This site on the 8-oxo-dGTP diphosphatase from Holdemania consisted of loops in which aromatic and aliphatic side chains alternated with polar and charged ones. The chemical problem was to cover the greasy patches without stripping water from polar groups and leaving them unpaired. The binding effects described here, like the structures, were computed rather than measured and may be mistaken.

Target: MDTTHQFQQELLTACDEHGRRFSYPVLRDAVLKNGYFLGVVAVIENDQHQVLITRRAAGKSDGGHWECPGGMVKFHESSLDAVQRELKEELGILVNSETCLSVRSVFHQSRKISLFHVRFNGSIYELVLQSKEVTEACWAPVNEIDELMRTGQFIACSVLTSDLLKEILS

Starting minibinder, 68 residues: MSRTVSERRRFVREIAREIKRLLADAGFPDARVEVAPVTEGRRRYFAIIVRDADGEVLQHYPIRETFN

The two are predicted to dock like this:
Amino acid sequence: MDTTHQFQQELLTACDEHGRRFSYPVLRDAVLKNGYFLGVVAVIENDQHQVLITRRAAGKSDGGHWECPGGMVKFHESSLDAVQRELKEELGILVNSETCLSVRSVFHQSRKISLFHVRFNGSIYELVLQSKEVTEACWAPVNEIDELMRTGQFIACSVLTSDLLKEILS
Amino acid sequence: MSRTVSERRRFVREIAREIKRLLADAGFPDARVEVAPVTEGRRRYFAIIVRDADGEVLQHYPIRETFN
Repeated sequence: MDTTHQFQQELLTACDEHGRRFSYPVLRDAVLKNGYFLGVVAVIENDQHQVLITRRAAGKSDGGHWECPGGMVKFHESSLDAVQRELKEELGILVNSETCLSVRSVFHQSRKISLFHVRFNGSIYELVLQSKEVTEACWAPVNEIDELMRTGQFIACSVLTSDLLKEILS
Repeated sequence: MSRTVSERRRFVREIAREIKRLLADAGFPDARVEVAPVTEGRRRYFAIIVRDADGEVLQHYPIRETFN
């Protein structure tokens, strides 16, 4: 039970509608006047043109759904820093900046999400999953991801559409 | 959790003090953190309002937990 969620609040970063970062931190779940929380999504591709997707833990919102890994940008970290941190925390993988390319950003609801294309050729067996966040991971070709999207098994509120995913991978 | 209005206000004030401390530790000791009642239709709850030193509202954090 998390009725005292505020004591566990992390300081996040936000921007205005033009993408200019605020000079002050914002609280998770705060209501921002004309502001957007910064977030990241990592589209991780191997040399076989498969995408690494993860399954959300049952206790989280949308538990059991598949997604591309990502998260919120903390105060004082760059979006690239956030990608690297999230991949280390959720999957136990270390990627360097040279294998991460910021493709574009998308405004969605109260967030501005930076989409990264990440190159990584590790085996599923190299991953160290953070069980509170992720229960499963697999390499999947785009057509399997399309099917997960069509059947409601891929997270529905994702900014990552089938068309955008294919554009990133092309 | 079931709470009276007075107990609820006190609980929210404790959260506000923690938020003020967190902001101060992050380099914003002049941030003003206030608890305000909010009426939204038939719902009444408390929100924590964060302002800069000039009084401009930067963000607000609603605590919509209801009373029993």

The binder met the site mainly with its first helix and third strand. Each step applied substitutions to the best design so far, the incumbent, and was judged against it.

## Step 1: I15P/F28R

Binder I15, in the first helix, lay against target F7, and loop residue F28 against target Y24, P25 and F75. With I15P/F28R, what followed for predicted binding was severe impairment. No reliable complex emerged. Proline could have disrupted the helix, and arginine could have put charge in a hydrophobic patch, but the two were not separated.

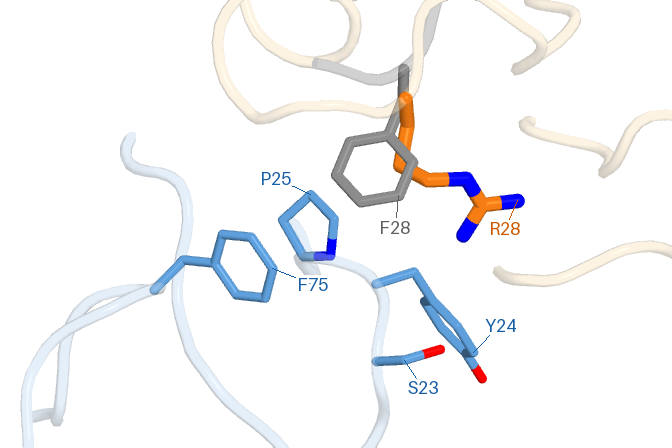
F28R near target S23, Y24, P25 and F75, with the old side chain gray, the new one orange and target residues blue. Here and below, any dashes link polar atoms that lie close in one sampled model; the text follows the consensus of the predictions, so the two can differ.

## Step 2: Q59R

Binder Q59, on the third strand, hydrogen-bonded to the backbone of target P25 and L27 and touched V26 and A30. The short version for Q59R: far worse predicted binding. The binder could not be placed with confidence, perhaps because this largely nonpolar niche could not accommodate a bulky cation.

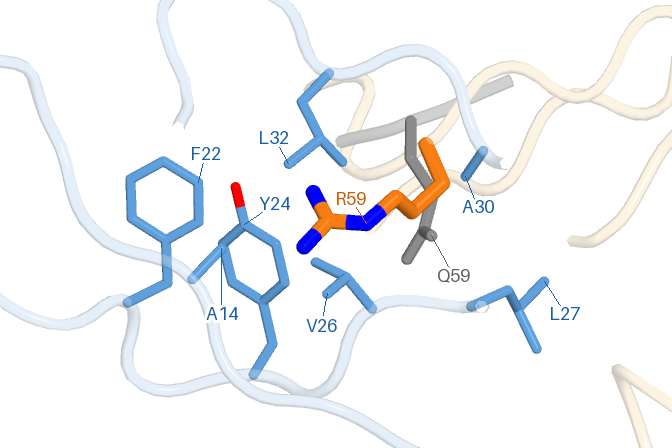
Q59R laid onto the earlier pose, near target Y24, V26, L27 and A30.

## Step 3: L58G

The neighboring binder residue, L58, rested against target Y24. For L58G, predicted binding was lower. Glycine gained a backbone hydrogen bond with target K33, which apparently did not repay the lost tyrosine contact and the added strand flexibility.

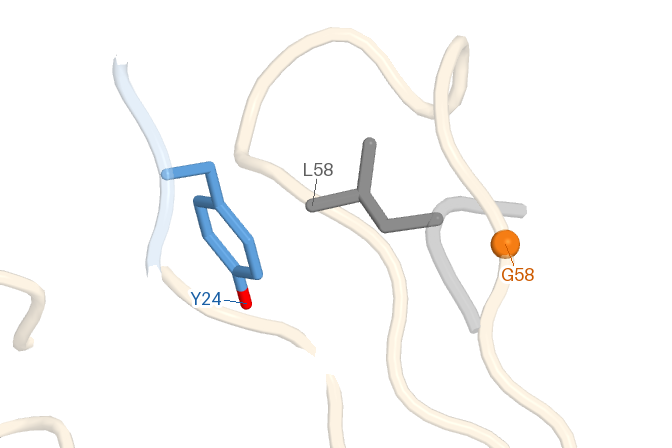
L58G beside target Y24.

## Step 4: Q59D

Q59D replaced the binder amide that bonded to the backbone of target P25 and L27. The computed result was severe impairment, with no dependable binding geometry. Aspartate is shorter and cannot donate hydrogen bonds. Since arginine had also fared badly, burying either charge here seemed costly.

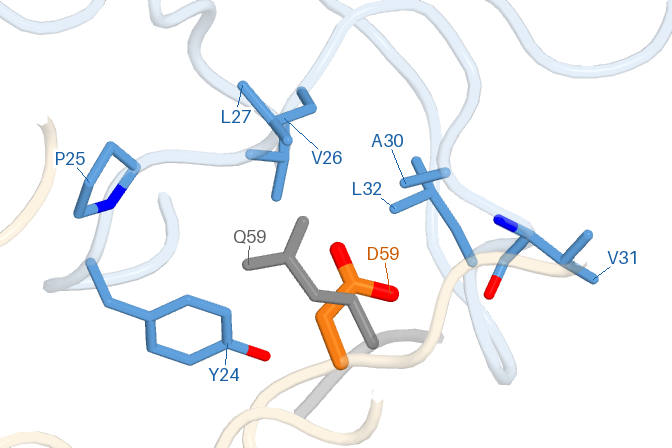
Q59D among target Y24, P25, V26, L27 and A30.

## Step 5: E18K

Binder E18, on the first helix, touched target F7. In short, E18K was predicted to bind better, and it became the incumbent. Lysine kept that contact, while binder Y61 gained contacts with target H5 and L27, including a hydrogen bond to H5. A cation may have suited the aromatic ring and the acidic surroundings better, although no new salt bridge appeared.

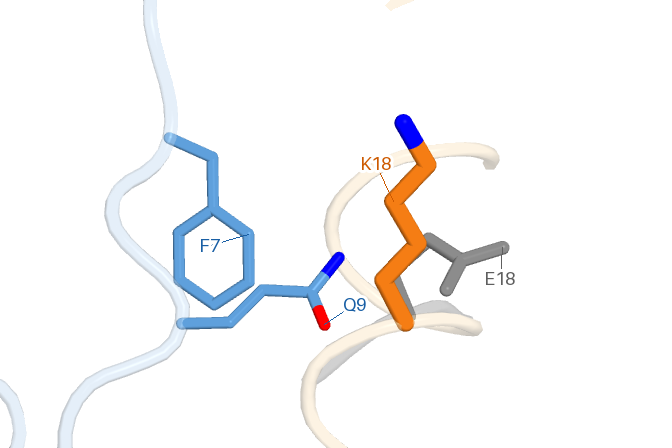
E18K near target F7 and Q9.

## Step 6: L23F

Binder L23, on the same helix, only grazed target L11 and P25. With L23F, modelled binding fell. The ring engaged both residues and reached L27, but binder Q59 lost touch with L27, and binder Y61 with target H5. The added bulk seemingly unsettled the strand.

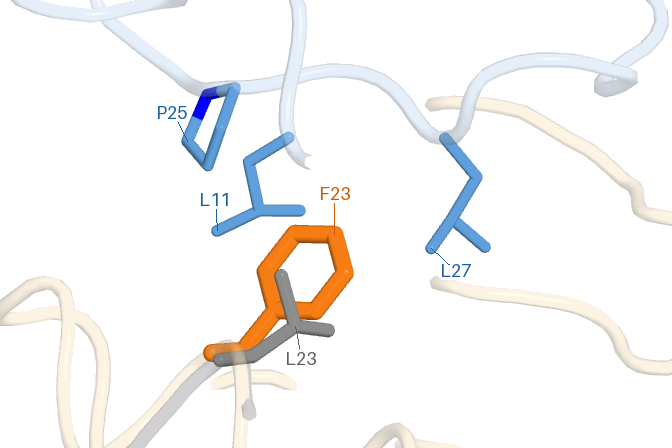
L23F near target L11, P25 and L27.

## Step 7: L23F/Q59M

L23F/Q59M changed the lightly engaged binder leucine together with the glutamine bonded to the target backbone. Enhancement was predicted, and the pair joined K18 in the incumbent. F23 again met target L11, P25 and L27, while M59 traded the hydrogen bonds for contact with Y24, V26, L27 and A30. Comparison with step 6 credited methionine for the turnaround, at least alongside F23. Its flexible, nonpolar chain probably shared L27 with the ring more easily.

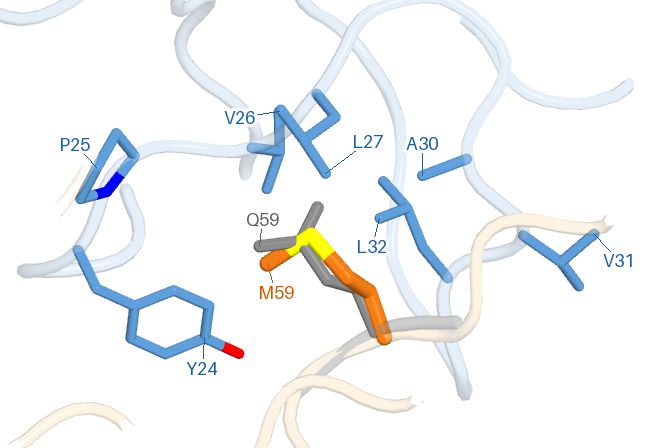
Q59M among target Y24, P25, V26, L27 and A30.

## Step 8: V50I

Binder V50, on the second strand, brushed target L27. The verdict on V50I: no expected change in binding, so the incumbent stood. Isoleucine remained just as peripheral, and a new salt bridge between binder E56 and target K33 brought no evident benefit.

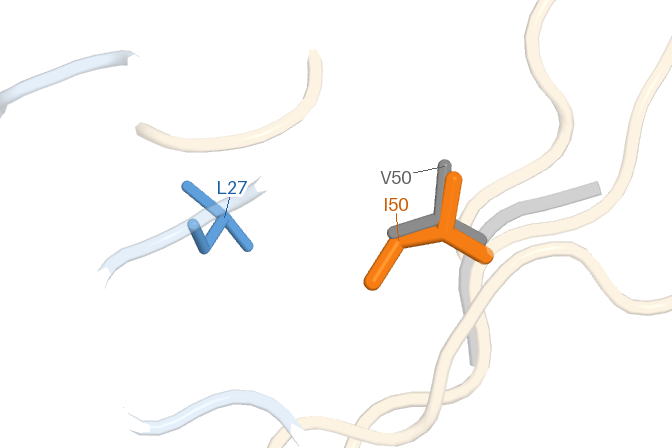
V50I near target L27.

## Step 9: F11L/H60Y

Binder F11 touched target H5, and binder H60 lay against target V31 while pairing with its backbone. For F11L/H60Y, predicted binding held steady, and the pair was set aside. The leucine made no lasting target contact, Y60 kept only the backbone bond, and the bridge from binder E56 to target K33 reappeared. The strand pairing evidently tolerated either side chain.

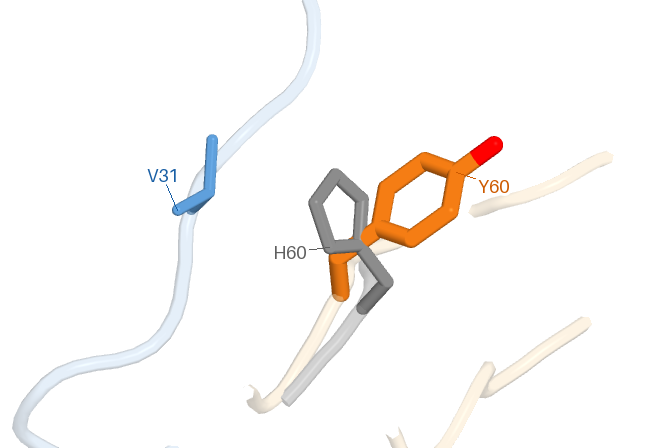
H60Y beside target V31.

## Step 10: F11L/K18E/M59D

Binder F11 contacted target H5, K18 contacted F7, and M59 sat among Y24, V26, L27 and A30. F11L/K18E/M59D brought a large predicted impairment, leaving no trustworthy complex. Aspartate at 59 was the main suspect, given step 4, but reversing the lysine gain may have contributed.

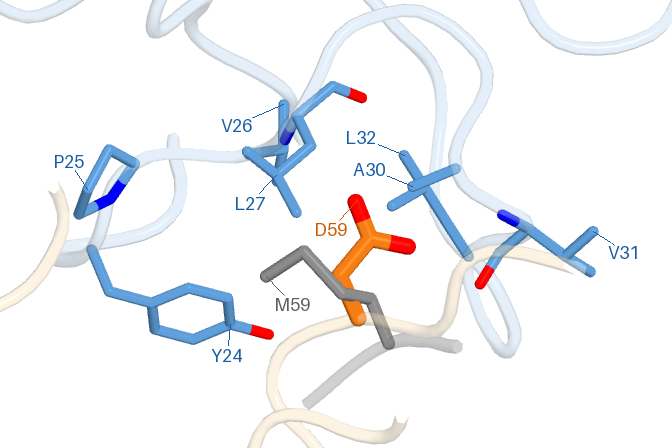
M59D laid onto the earlier pose, among target Y24, V26, L27 and A30.

## Step 11: I63R

Binder I63, on the third strand, leaned on target H5. Put briefly, I63R was predicted to bind worse. Arginine did not hold the target, and binder F11 and Y61 also let go of H5. Binder K18 gained a hydrogen bond to target T4, but binder E14 came near the like-charged target D2. Isoleucine had probably helped seat the histidine.

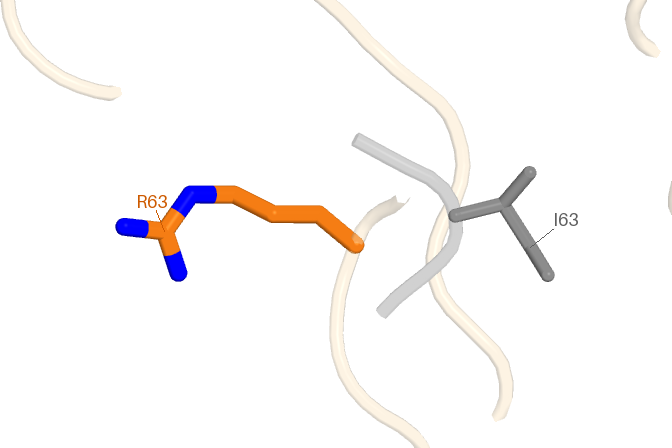
I63R, with the old binder laid onto the new pose and no target residue close enough to draw.

## Step 12: F11L

F11L alone removed the binder ring that touched target H5. Computed binding was about level, and the incumbent stayed. Leucine fell out of contact, while binder E65 gained a hydrogen bond to H5, possibly offsetting the loss.

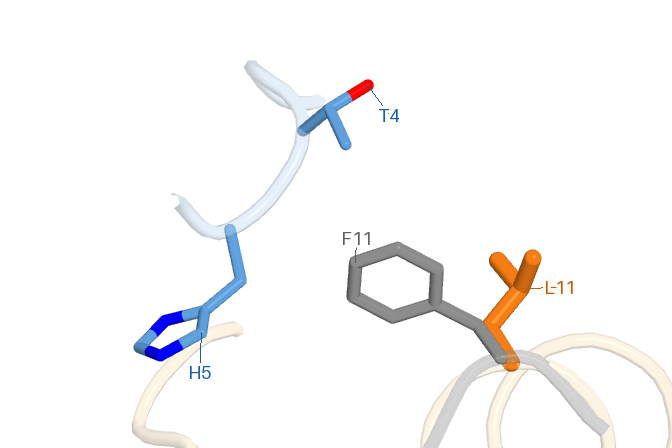
F11L near target T4 and H5.

## Step 13: A47M/V50I/H60Y

Binder A47, on the second strand, had no persistent target contact, V50 skimmed target L27, and H60 paired with target V31. A47M/V50I/H60Y led to predicted enhancement and became the incumbent. M47 stayed off the target, I50 remained marginal, Y60 kept the backbone bond, and binder E65 hydrogen-bonded to target H5. These contacts did not explain the gain. V50I and H60Y had appeared in neutral variants, but A47M was never tested alone, so credit stayed with the combination.

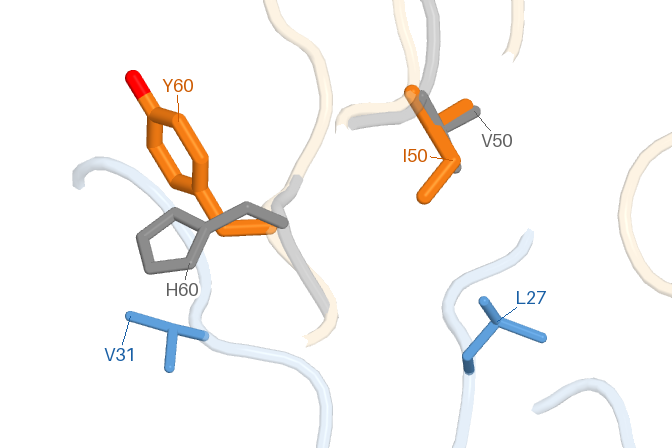
H60Y and V50I near target V31 and L27.

## Step 14: I19Q/L22I/L58I

Binder I19 touched target F7 and L27, L22 touched Q9 and L11, and L58 touched Y24. The upshot of I19Q/L22I/L58I: far worse modelled binding. The binder settled differently, with Q19 keeping only target L27 and I22 only L11, and binder K18 leaving F7. I58 held target Y24 and added a backbone bond to K33. A polar residue in the helix's hydrophobic face was a plausible cause, though not isolated.

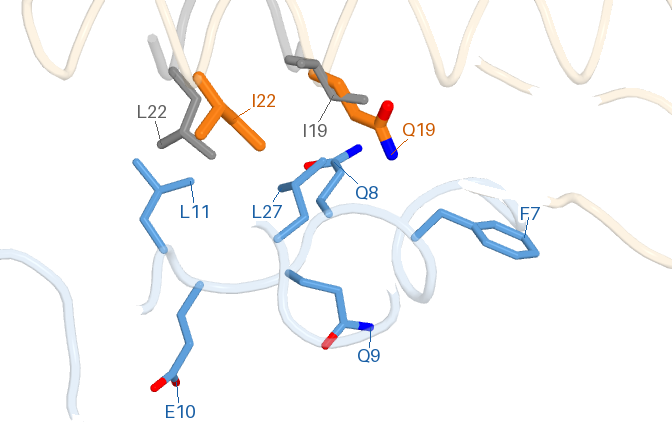
L22I and I19Q near target F7, Q9, L11 and L27.

## Step 15: Y61H

Binder Y61 hydrogen-bonded to target H5 and contacted F7, L27, D29 and A30. For Y61H, expected binding was lower. Histidine lost target H5 and A30, and binder I15 and I63 also parted from H5. The smaller ring presumably lacked the reach of tyrosine and its hydroxyl.

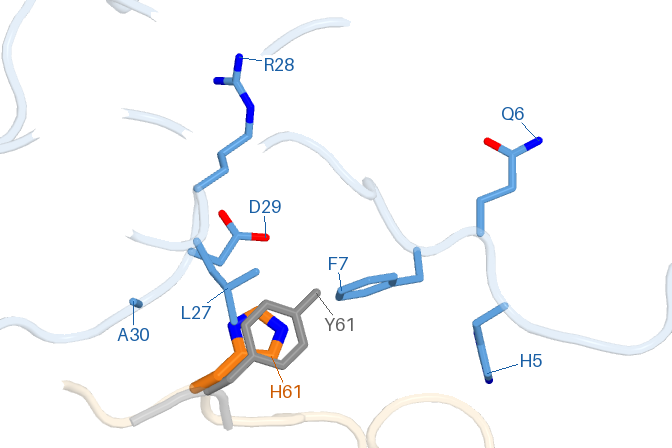
Y61H among target H5, F7, L27, D29 and A30.

## Step 16: L22F/L58F

Binder L22 lay against target Q9 and L11, and L58 against Y24. L22F/L58F produced a predicted impairment. F22 spread onto target F7, E10 and L27, while F58 left Y24 for K33. Binder F23 and D30 picked up target Y24, but M59 lost it, I15 lost F7, and Y61 lost its bond to H5. The larger rings may have displaced better contacts than they made.

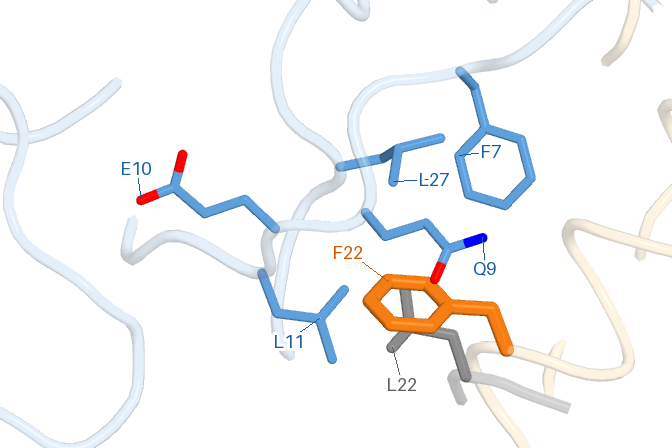
L22F among target F7, Q9, E10, L11 and L27.

## Step 17: R8I

Binder R8, early in the first helix, formed a salt bridge with target D2. In brief, R8I left predicted binding about the same, and it was not kept. Isoleucine lost the target, and binder I15 and E65 lost H5. The bridge, probably exposed to water, seemed to contribute little.

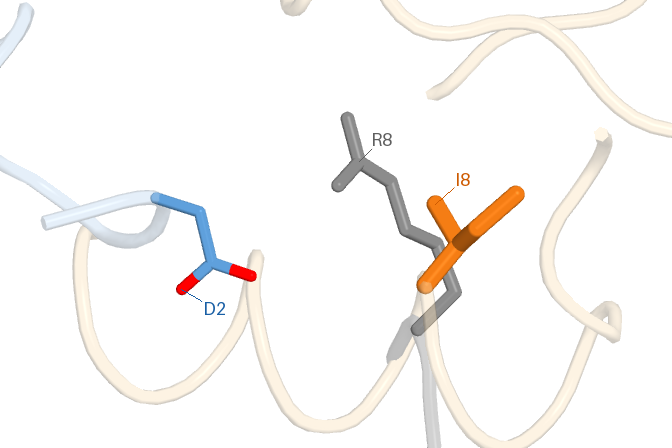
R8I near target D2.

## What the site favored

The best design was the incumbent from step 13, carrying E18K/L23F/A47M/V50I/Q59M/H60Y. It was predicted to bind far better than the start, with a confidently modelled interface.

Final binder: MSRTVSERRRFVREIARKIKRLFADAGFPDARVEVAPVTEGRRRYFMIIIRDADGEVLMYYPIRETFN

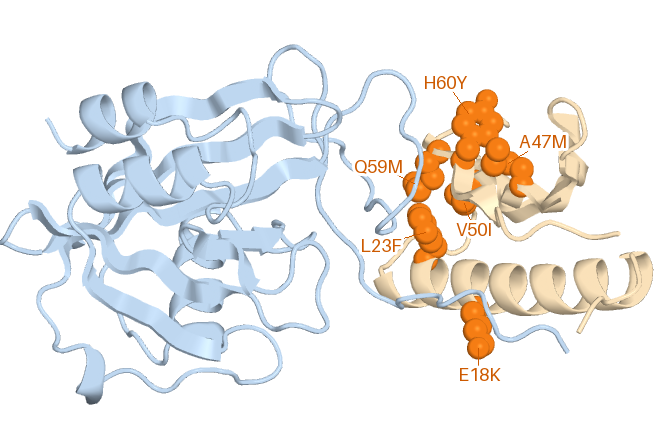
The final complex, with the target pale blue, the binder pale orange and side chains differing from the start as orange spheres.

The predictions favored a hydrophobic face over target F7, L11, Y24, P25 and L27, supplied by binder I15, I19, L22, F23, F28 and L58. Position 59 did best with flexible, uncharged methionine, and phenylalanine at 23 succeeded only in its company. Lysine was preferred to glutamate at 18, beside target F7. Target H5 was best served by tyrosine at 61 and isoleucine at 63, while position 60 paired through its backbone with target V31. M47, I50 and Y60 were favored as a set, whereas R8 and F11 appeared replaceable.

The predictions argued against either charge at 59, arginine at 63, and smaller side chains at 58 or 61. Combinations that put proline, polar groups or extra rings into the hydrophobic face also fared worse. Extra contacts were not enough when they came at the expense of the existing fit around target H5, F7 and Y24.